Interface replacements in a minibinder for dihydrofolate reductase

Target, dihydrofolate reductase: MIAAMANNRIIGKDNQMPWHLPADFAWFKRCTMGKPIVMGRKTYESIGRPLPGRLNIVISRDASLFIEGVTTVTSIEQAKQVAGDFDELMIIGGGTIYEFCLPQADSLYLTFIDADIEGDTQFPDWGDHWQIVEQEEYLKDDKNAYNMRFVCLEKV

Starting minibinder: SPNYTLPELLKLGYEYDFLATNMDPSEFSEEFKKEMIRDLKQLMKKLGDPSDPRYINAKEVVEKLEQ

Predicted structure:
């Protein structure tokens, strides 16, 4: 799973994006390129286009949903079937998909943004069965308003 | 629409910056590039401060699209 969060695991709302952080977008691209990506319909509508170099999979309860250049499925199990023999399937959100997929996740790619942001949606608490296998700090600059920490976690 | 609110322009700016990072500008139609540039220039005008990181990001996306 890949996600960016503010303090207290706040992931914000679709129409209130409190940060433009180009360094986080570059991290997202590095982590997802060449992998199947799985998202809810609302997350796809926010992106608005299929992302190149990645198999785009949208989960929706509407079995009749058709999107040009996107594979539509009704479950995470169906998403795994259509992805085939990939080493890693990336869950990119949103919040409901994170909650459902966290118990099955093997790896977490997290961005911790050093910001206190109001929001009513949180990334789920992953608990204490995870170990950090990679991390990188990014100091704020003229284009990135907040300090960030990029972390890869693996299940122990 | 030519009269977006600041919150709407901030949402568009986020989406356009994400797209410009994840896609090559050659993958956008000329009409879509013009739309993105127009909206980002409105965002810059509403922000008003050239030292604002959101202003700087919008300006850089416009420059990338105008190549």
């Amino acid at each position: 799973m890949i996600a960016a969060m503010a303090n207290n695991r706040i992931i914000g709302k679709d129409n209130q994006m409190p940060w433009h952080l180009p360094a986080d977008f570059a991290w997202f691209k590095r982590c997802t390129m060449g992998k199947p990506i799985v998202m809810g319909r609302k997350t796809y509508e926010s992106i608005g286009r299929p992302l190149p170099g990645r198999l785009n999979i949208v989960i929706s309860r509407d079995a009749s949903l058709f999107i040009e250049g996107v594979t539509t499925v009704t479950s995470i199990e169906q998403a795994k079937q259509v992805a085939g023999d990939f080493d890693e399937l990336m869950i990119i959100g949103g919040g409901t998909i994170y909650e459902f997929c966290l118990p099955q996740a093997d790896s977490l790619y997290l961005t911790f943004i050093d910001a206190d942001i109001e929001g009513d949606t949180q990334f789920p608490d992953w608990g204490d069965h995870w170990q950090i296998v990679e991390q990188e700090e990014y100091l704020k600059d003229d284009k990135n308003a907040y300090n960030m920490r990029f972390v890869c976690l693996e299940k122990v | 629409s030519p009269n977006y609110t600041l919150p709407e322009l901030l949402k568009l700016g986020y989406e356009y910056d994400f797209l410009a990072t994840n896609m090559d500008p050659s993958e956008f139609s000329e009409e879509f590039k013009k739309e993105m540039i127009r909206d980002l220039k409105q965002l810059m005008k509403k922000l008003g401060d050239p030292s604002d990181p959101r202003y700087i990001n919008a300006k850089e996306v416009v420059e990338k699209l105008e190549q």

All structures and effects described here are computed predictions, not experimental measurements.

Round 1 changes binder Phe32 to Val and Arg54 to Lys, and predicted binding is reduced. In the starting design, which remains the parent sequence, Phe32 on helix 2 rests against target Arg49, while binder Arg54 on helix 3 grazes target His20. Valine may be too short to cover Arg49, but the variant cannot be placed reliably on the target.

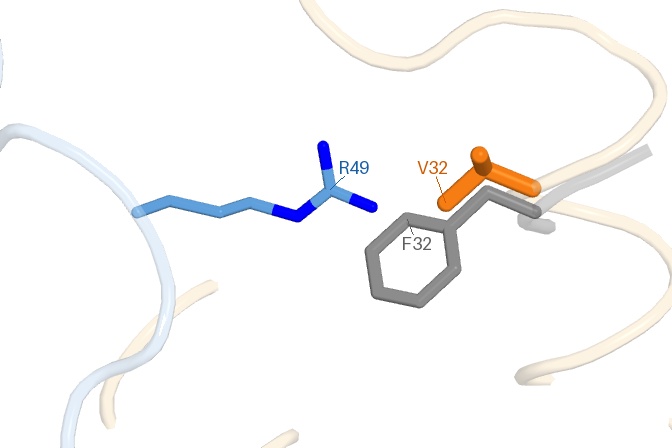
Binder Phe32 to Val beside target Arg49, with the old side chain in gray, the new one in orange and the target in blue. Here and below, any dashes link polar atoms that lie close in one sampled model; a bond that most other predictions lack is treated as absent in the text.

In round 2, binder Glu27 to Phe with Arg54 to Ala is predicted to impair binding. Glu27 lies in the loop after helix 1, against target Pro52. An aromatic ring can stack on proline, but the modelled binding mode is too uncertain to show whether this one does. Neither replacement is kept.

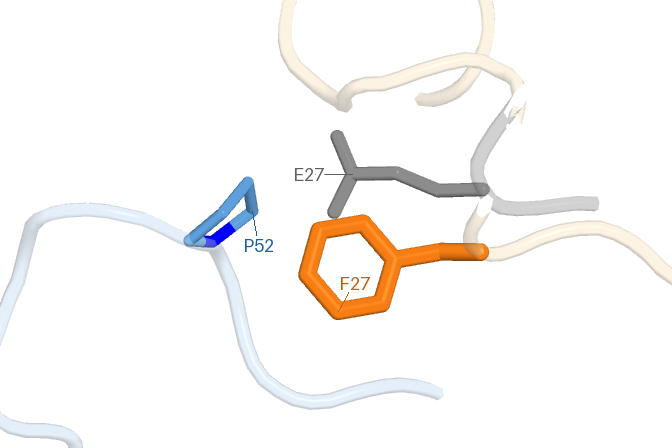
Binder Glu27 to Phe near target Pro52, overlaid on the parent pose.

Round 3 pairs binder Asp17 to Ile with Glu60 to Tyr. The predicted effect is negative, so the parent sequence stands. Asp17 on helix 1 touches target Phe25, and Glu60 on helix 3 forms a salt bridge with target Lys143. Tyrosine lacks the charge for that bridge, a possible cost, although the new contacts are unresolved.

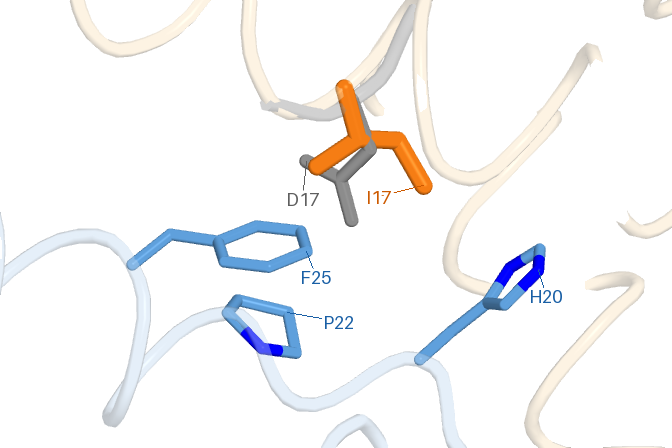
Binder Asp17 to Ile on the parent pose, with target His20, Pro22 and Phe25.

Round 4, binder Asn57 to Lys and Glu60 to Gln, is expected to reduce affinity and is dropped. Asn57 sits against target Pro22 and Lys143 and hydrogen bonds to the lysine's backbone. No dependable pose emerges, but adding a positive charge while removing a negative one plausibly disfavors an approach to Lys143.

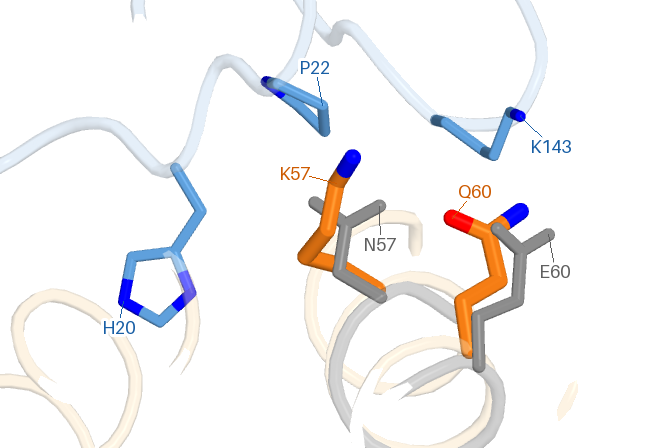
Binder Asn57 to Lys and Glu60 to Gln on the parent pose, with target His20, Pro22 and Lys143.

Round 5 combines binder Glu27 to Asp with Glu60 to Gln, and predicted binding is reduced. The first replacement shortens the side chain touching target Pro52, and the second neutralizes the partner of target Lys143. Either could matter, and the variant's placement is uncertain. Both are discarded.

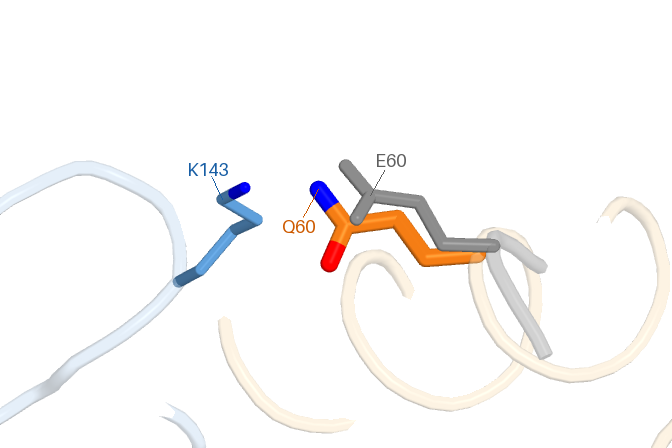
Binder Glu60 to Gln beside target Lys143, superimposed on the parent pose.

In round 6, binder Phe18 to Arg and Thr21 to Ala have a negative predicted effect. Phe18 on helix 1 nestles among target Phe25, Phe28, Ile47 and Leu51, while Thr21 touches Phe25 and makes a backbone hydrogen bond with target Lys29. A charged arginine probably suits this hydrophobic pocket poorly, though there is no reliable complex to inspect. The parent sequence is retained.

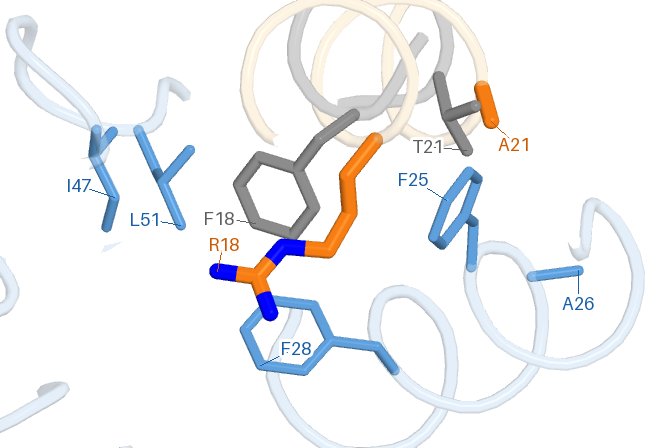
Binder Phe18 to Arg and Thr21 to Ala among target Phe25, Ala26, Phe28, Ile47 and Leu51.

Round 7 changes binder Tyr14 to Val and Leu19 to Val, which is predicted to impair binding. On helix 1, Tyr14 spans target Met17, Trp19, His20 and Phe25, and Leu19 leans on target Arg49. Valine offers less surface and is less favorable in a helix, either of which might explain the loss. The variant has no well-defined pose and is set aside.

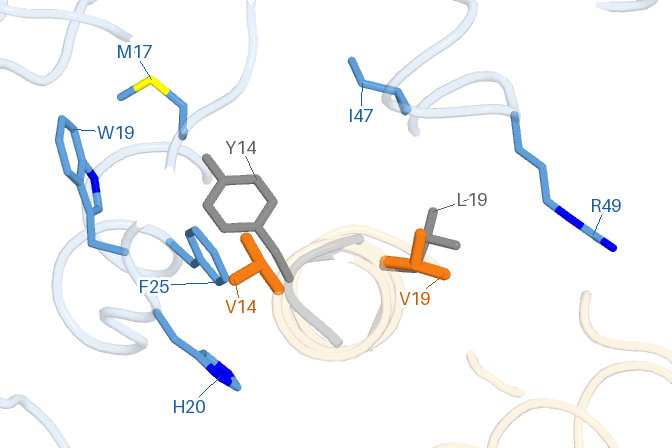
Binder Tyr14 to Val and Leu19 to Val with target Met17, Trp19, His20, Phe25 and Arg49.

Round 8, binder Leu9 to Gly and Asn22 to Gln, is expected to reduce affinity, leaving the parent sequence in place. Asn22, at the end of helix 1, touches target Phe28 and hydrogen bonds to target Arg54. Leu9 has no persistent target contact, but glycine could loosen its helix. Without a trustworthy pose, the cause remains open.

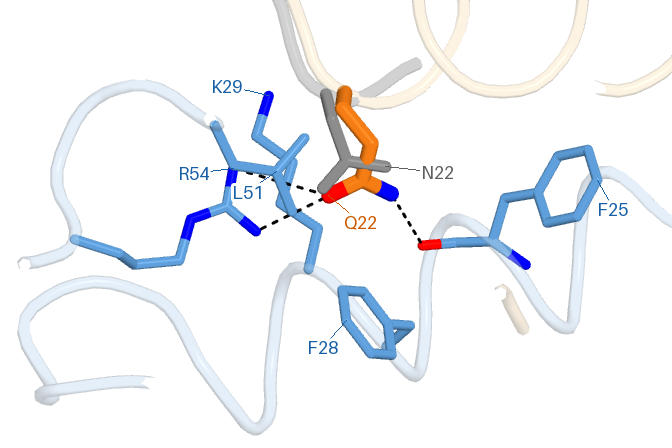
Binder Asn22 to Gln with target Phe25, Phe28, Lys29, Leu51 and Arg54.

Round 9 changes binder Thr21 to Ile and Glu60 to Asp, and predicted binding is greatly improved. Ile21 keeps the contact with target Phe25 and the backbone hydrogen bond with Lys29, and also reaches target Pro22. Asp60 no longer packs against target Lys143 but preserves the salt bridge. Fuller hydrophobic coverage of the target helix may explain the gain, though neither replacement is tested alone. Both enter the parent sequence.

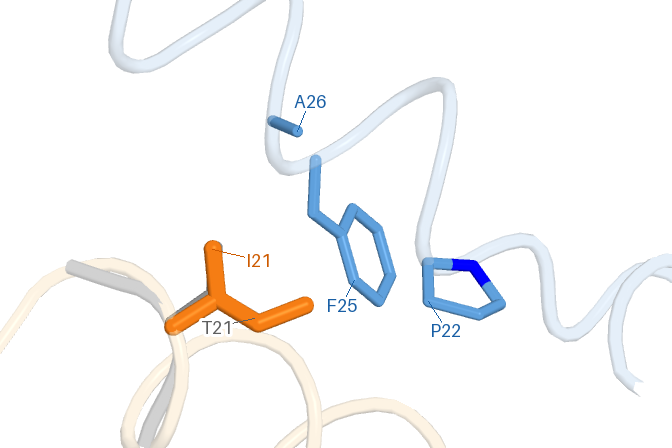
Binder Thr21 to Ile beside target Pro22, Phe25 and Ala26.

In round 10, binder Gly13 to Leu with Asp17 to Met has a strongly negative predicted effect and is not kept. In the parent model, Gly13 on helix 1 just brushes target His20, while Asp17 hydrogen bonds to His20 and touches target Phe25. Larger nonpolar side chains may crowd the histidine and remove its polar partner, but the variant's contacts cannot be assigned.

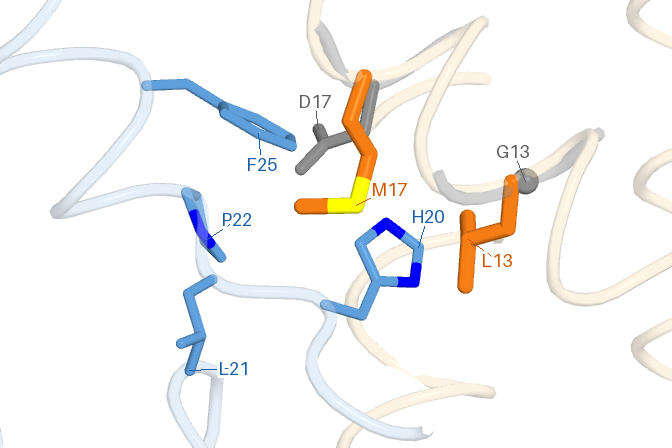
Binder Gly13 to Leu and Asp17 to Met on the parent pose, with target His20, Leu21, Pro22 and Phe25.

Round 11, binder Asn22 to Gln and Arg54 to Ile, is expected to enhance affinity, and both replacements carry forward. Gln22 gives up a backbone hydrogen bond with target Arg54 but still bonds to it through its side chain. It also hydrogen bonds to the backbone of target Phe25 and lies against Phe28 and Leu51. Binder Ile54 touches target His20, as the arginine did. Glutamine's longer reach may help, in which case the loss in round 8 would reflect the accompanying glycine or the earlier background.

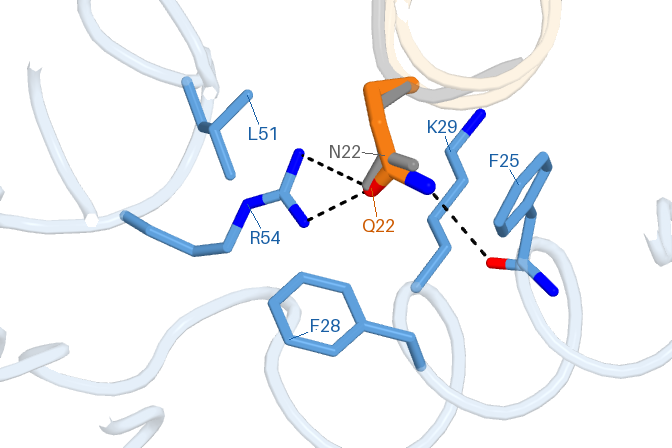
Binder Asn22 to Gln among target Phe25, Phe28, Lys29, Leu51 and Arg54.

Round 12 makes the binder replacements Lys11 to Leu and Glu27 to Ser. Predicted binding is sharply reduced, and the parent sequence stays. Lys11 on helix 1 has no consistent target partner, and Glu27 touches target Pro52. The variant cannot be positioned with confidence, and these contacts do not explain so large a loss.

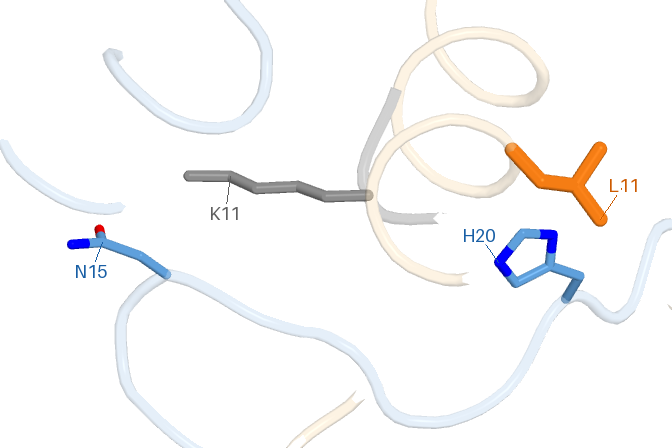
Binder Lys11 to Leu overlaid on the parent pose, with target Asn15 and His20.

In round 13, binder Asp17 to Glu and Phe18 to Leu are predicted to impair binding severely. Glu17 trades contact with target Phe25 for packing and a hydrogen bond at target His20. Leu18 still touches target Phe25 and Ile47 but misses Phe28 and Leu51. Binder Gln22 also loses target Phe28, and binder Met23 loses target Arg49. This suggests an underfilled pocket with looser packing around it. The pair is dropped.

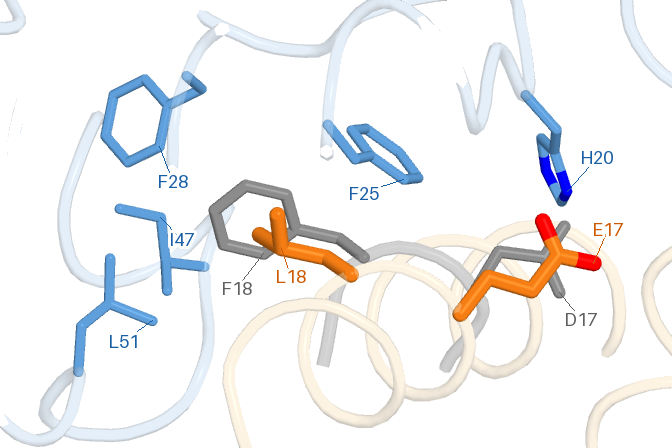
Binder Asp17 to Glu and Phe18 to Leu with target His20, Phe25, Phe28, Ile47 and Leu51.

Round 14 changes binder Asp17 to Thr and Leu40 to Asn. The predicted effect is positive, and the variant becomes the parent sequence. Thr17 touches target Phe25, as aspartate did, while position 40 on helix 2 has no stable target contact before or after. Binder Asn57 stops packing against target Lys143. A small, uncharged residue may sit more comfortably beside the Phe25 ring, but the contacts alone do not explain the gain.

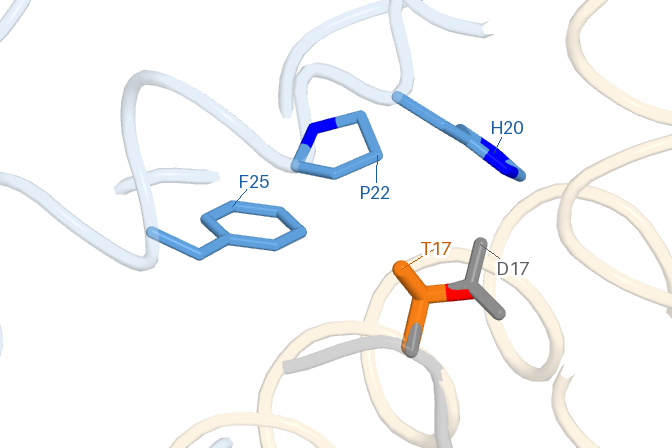
Binder Asp17 to Thr near target His20, Pro22 and Phe25.

Round 15, binder Glu15 to Arg and Ile54 to Asp, is expected to reduce affinity substantially and is discarded. Glu15 on helix 1 only skims target Ser46, and Ile54 rests on target His20. Reversing the first charge or putting a carboxylate into the second contact could be responsible, but no reliable pose distinguishes them.

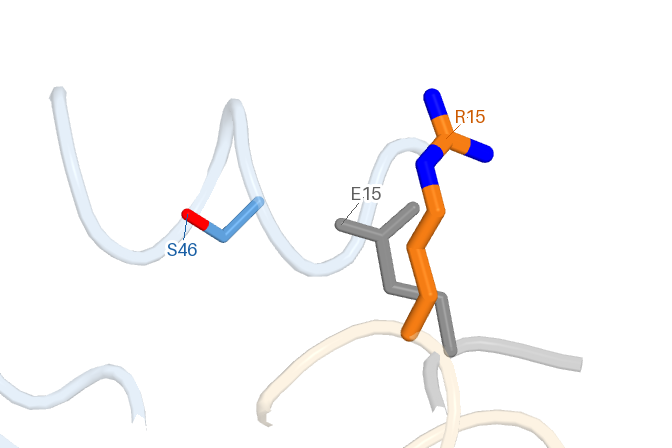
Binder Glu15 to Arg beside target Ser46.

Round 16 returns binder Ile21 to Thr and Gln22 to Asn, and predicted binding is reduced. Thr21 retains target Phe25 and Ala26 but loses Pro22 and the backbone hydrogen bond with Lys29. Asn22 hydrogen bonds to target Phe25 and Arg54 and touches Lys29, yet no longer reaches Phe28 or Leu51. This supports a joint contribution from the nonpolar reach of Ile21 and Gln22, which both stay.

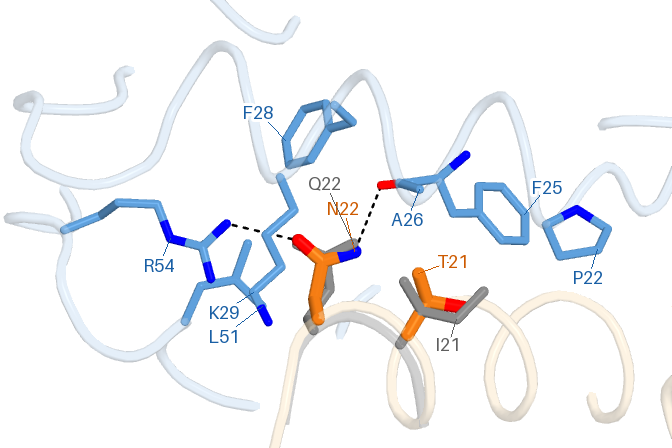
Binder Ile21 to Thr and Gln22 to Asn with target Pro22, Phe25, Ala26, Phe28, Lys29, Leu51 and Arg54.

The best design overall comes from round 14, with predicted binding greatly improved over the start and a confidently modelled interface. It carries Asp17 to Thr, Thr21 to Ile, Asn22 to Gln, Leu40 to Asn, Arg54 to Ile and Glu60 to Asp.

Final minibinder: SPNYTLPELLKLGYEYTFLAIQMDPSEFSEEFKKEMIRDNKQLMKKLGDPSDPIYINAKDVVEKLEQ

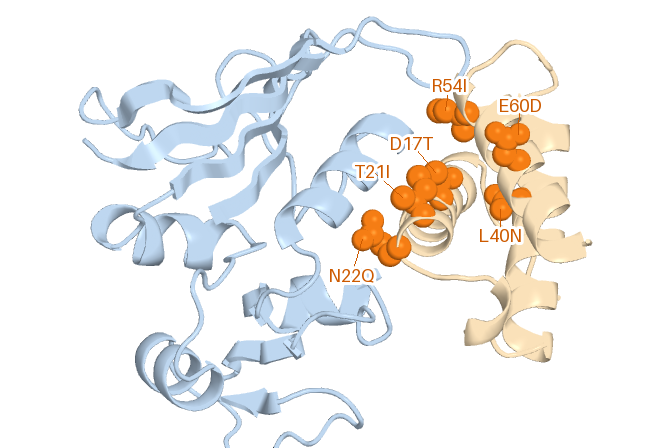
The final complex, with the target in pale blue, the binder in pale orange and side chains that differ from the start as orange spheres.

Because every round pairs replacements, preferences at single positions are inferences. The predictions favor a binder whose first helix covers the hydrophobic surface around target Phe25. That means large aromatics at binder positions 14 and 18, a small neutral residue at 17, a branched hydrophobe at 21, and an amide at 22 long enough to reach target Phe28 and Leu51 while hydrogen bonding to target Arg54.

At the edges, they favor keeping binder Leu19, Met23, Glu27 and Phe32 against the target loop bearing Arg49 and Pro52. On helix 3, they favor Asn57 and an acidic residue at 60 facing target Lys143. The changes they disfavor are shrinking the aromatic anchors, putting charge at binder position 18, adding bulk at 13 and 17 beside target His20, and removing the negative charge at 60.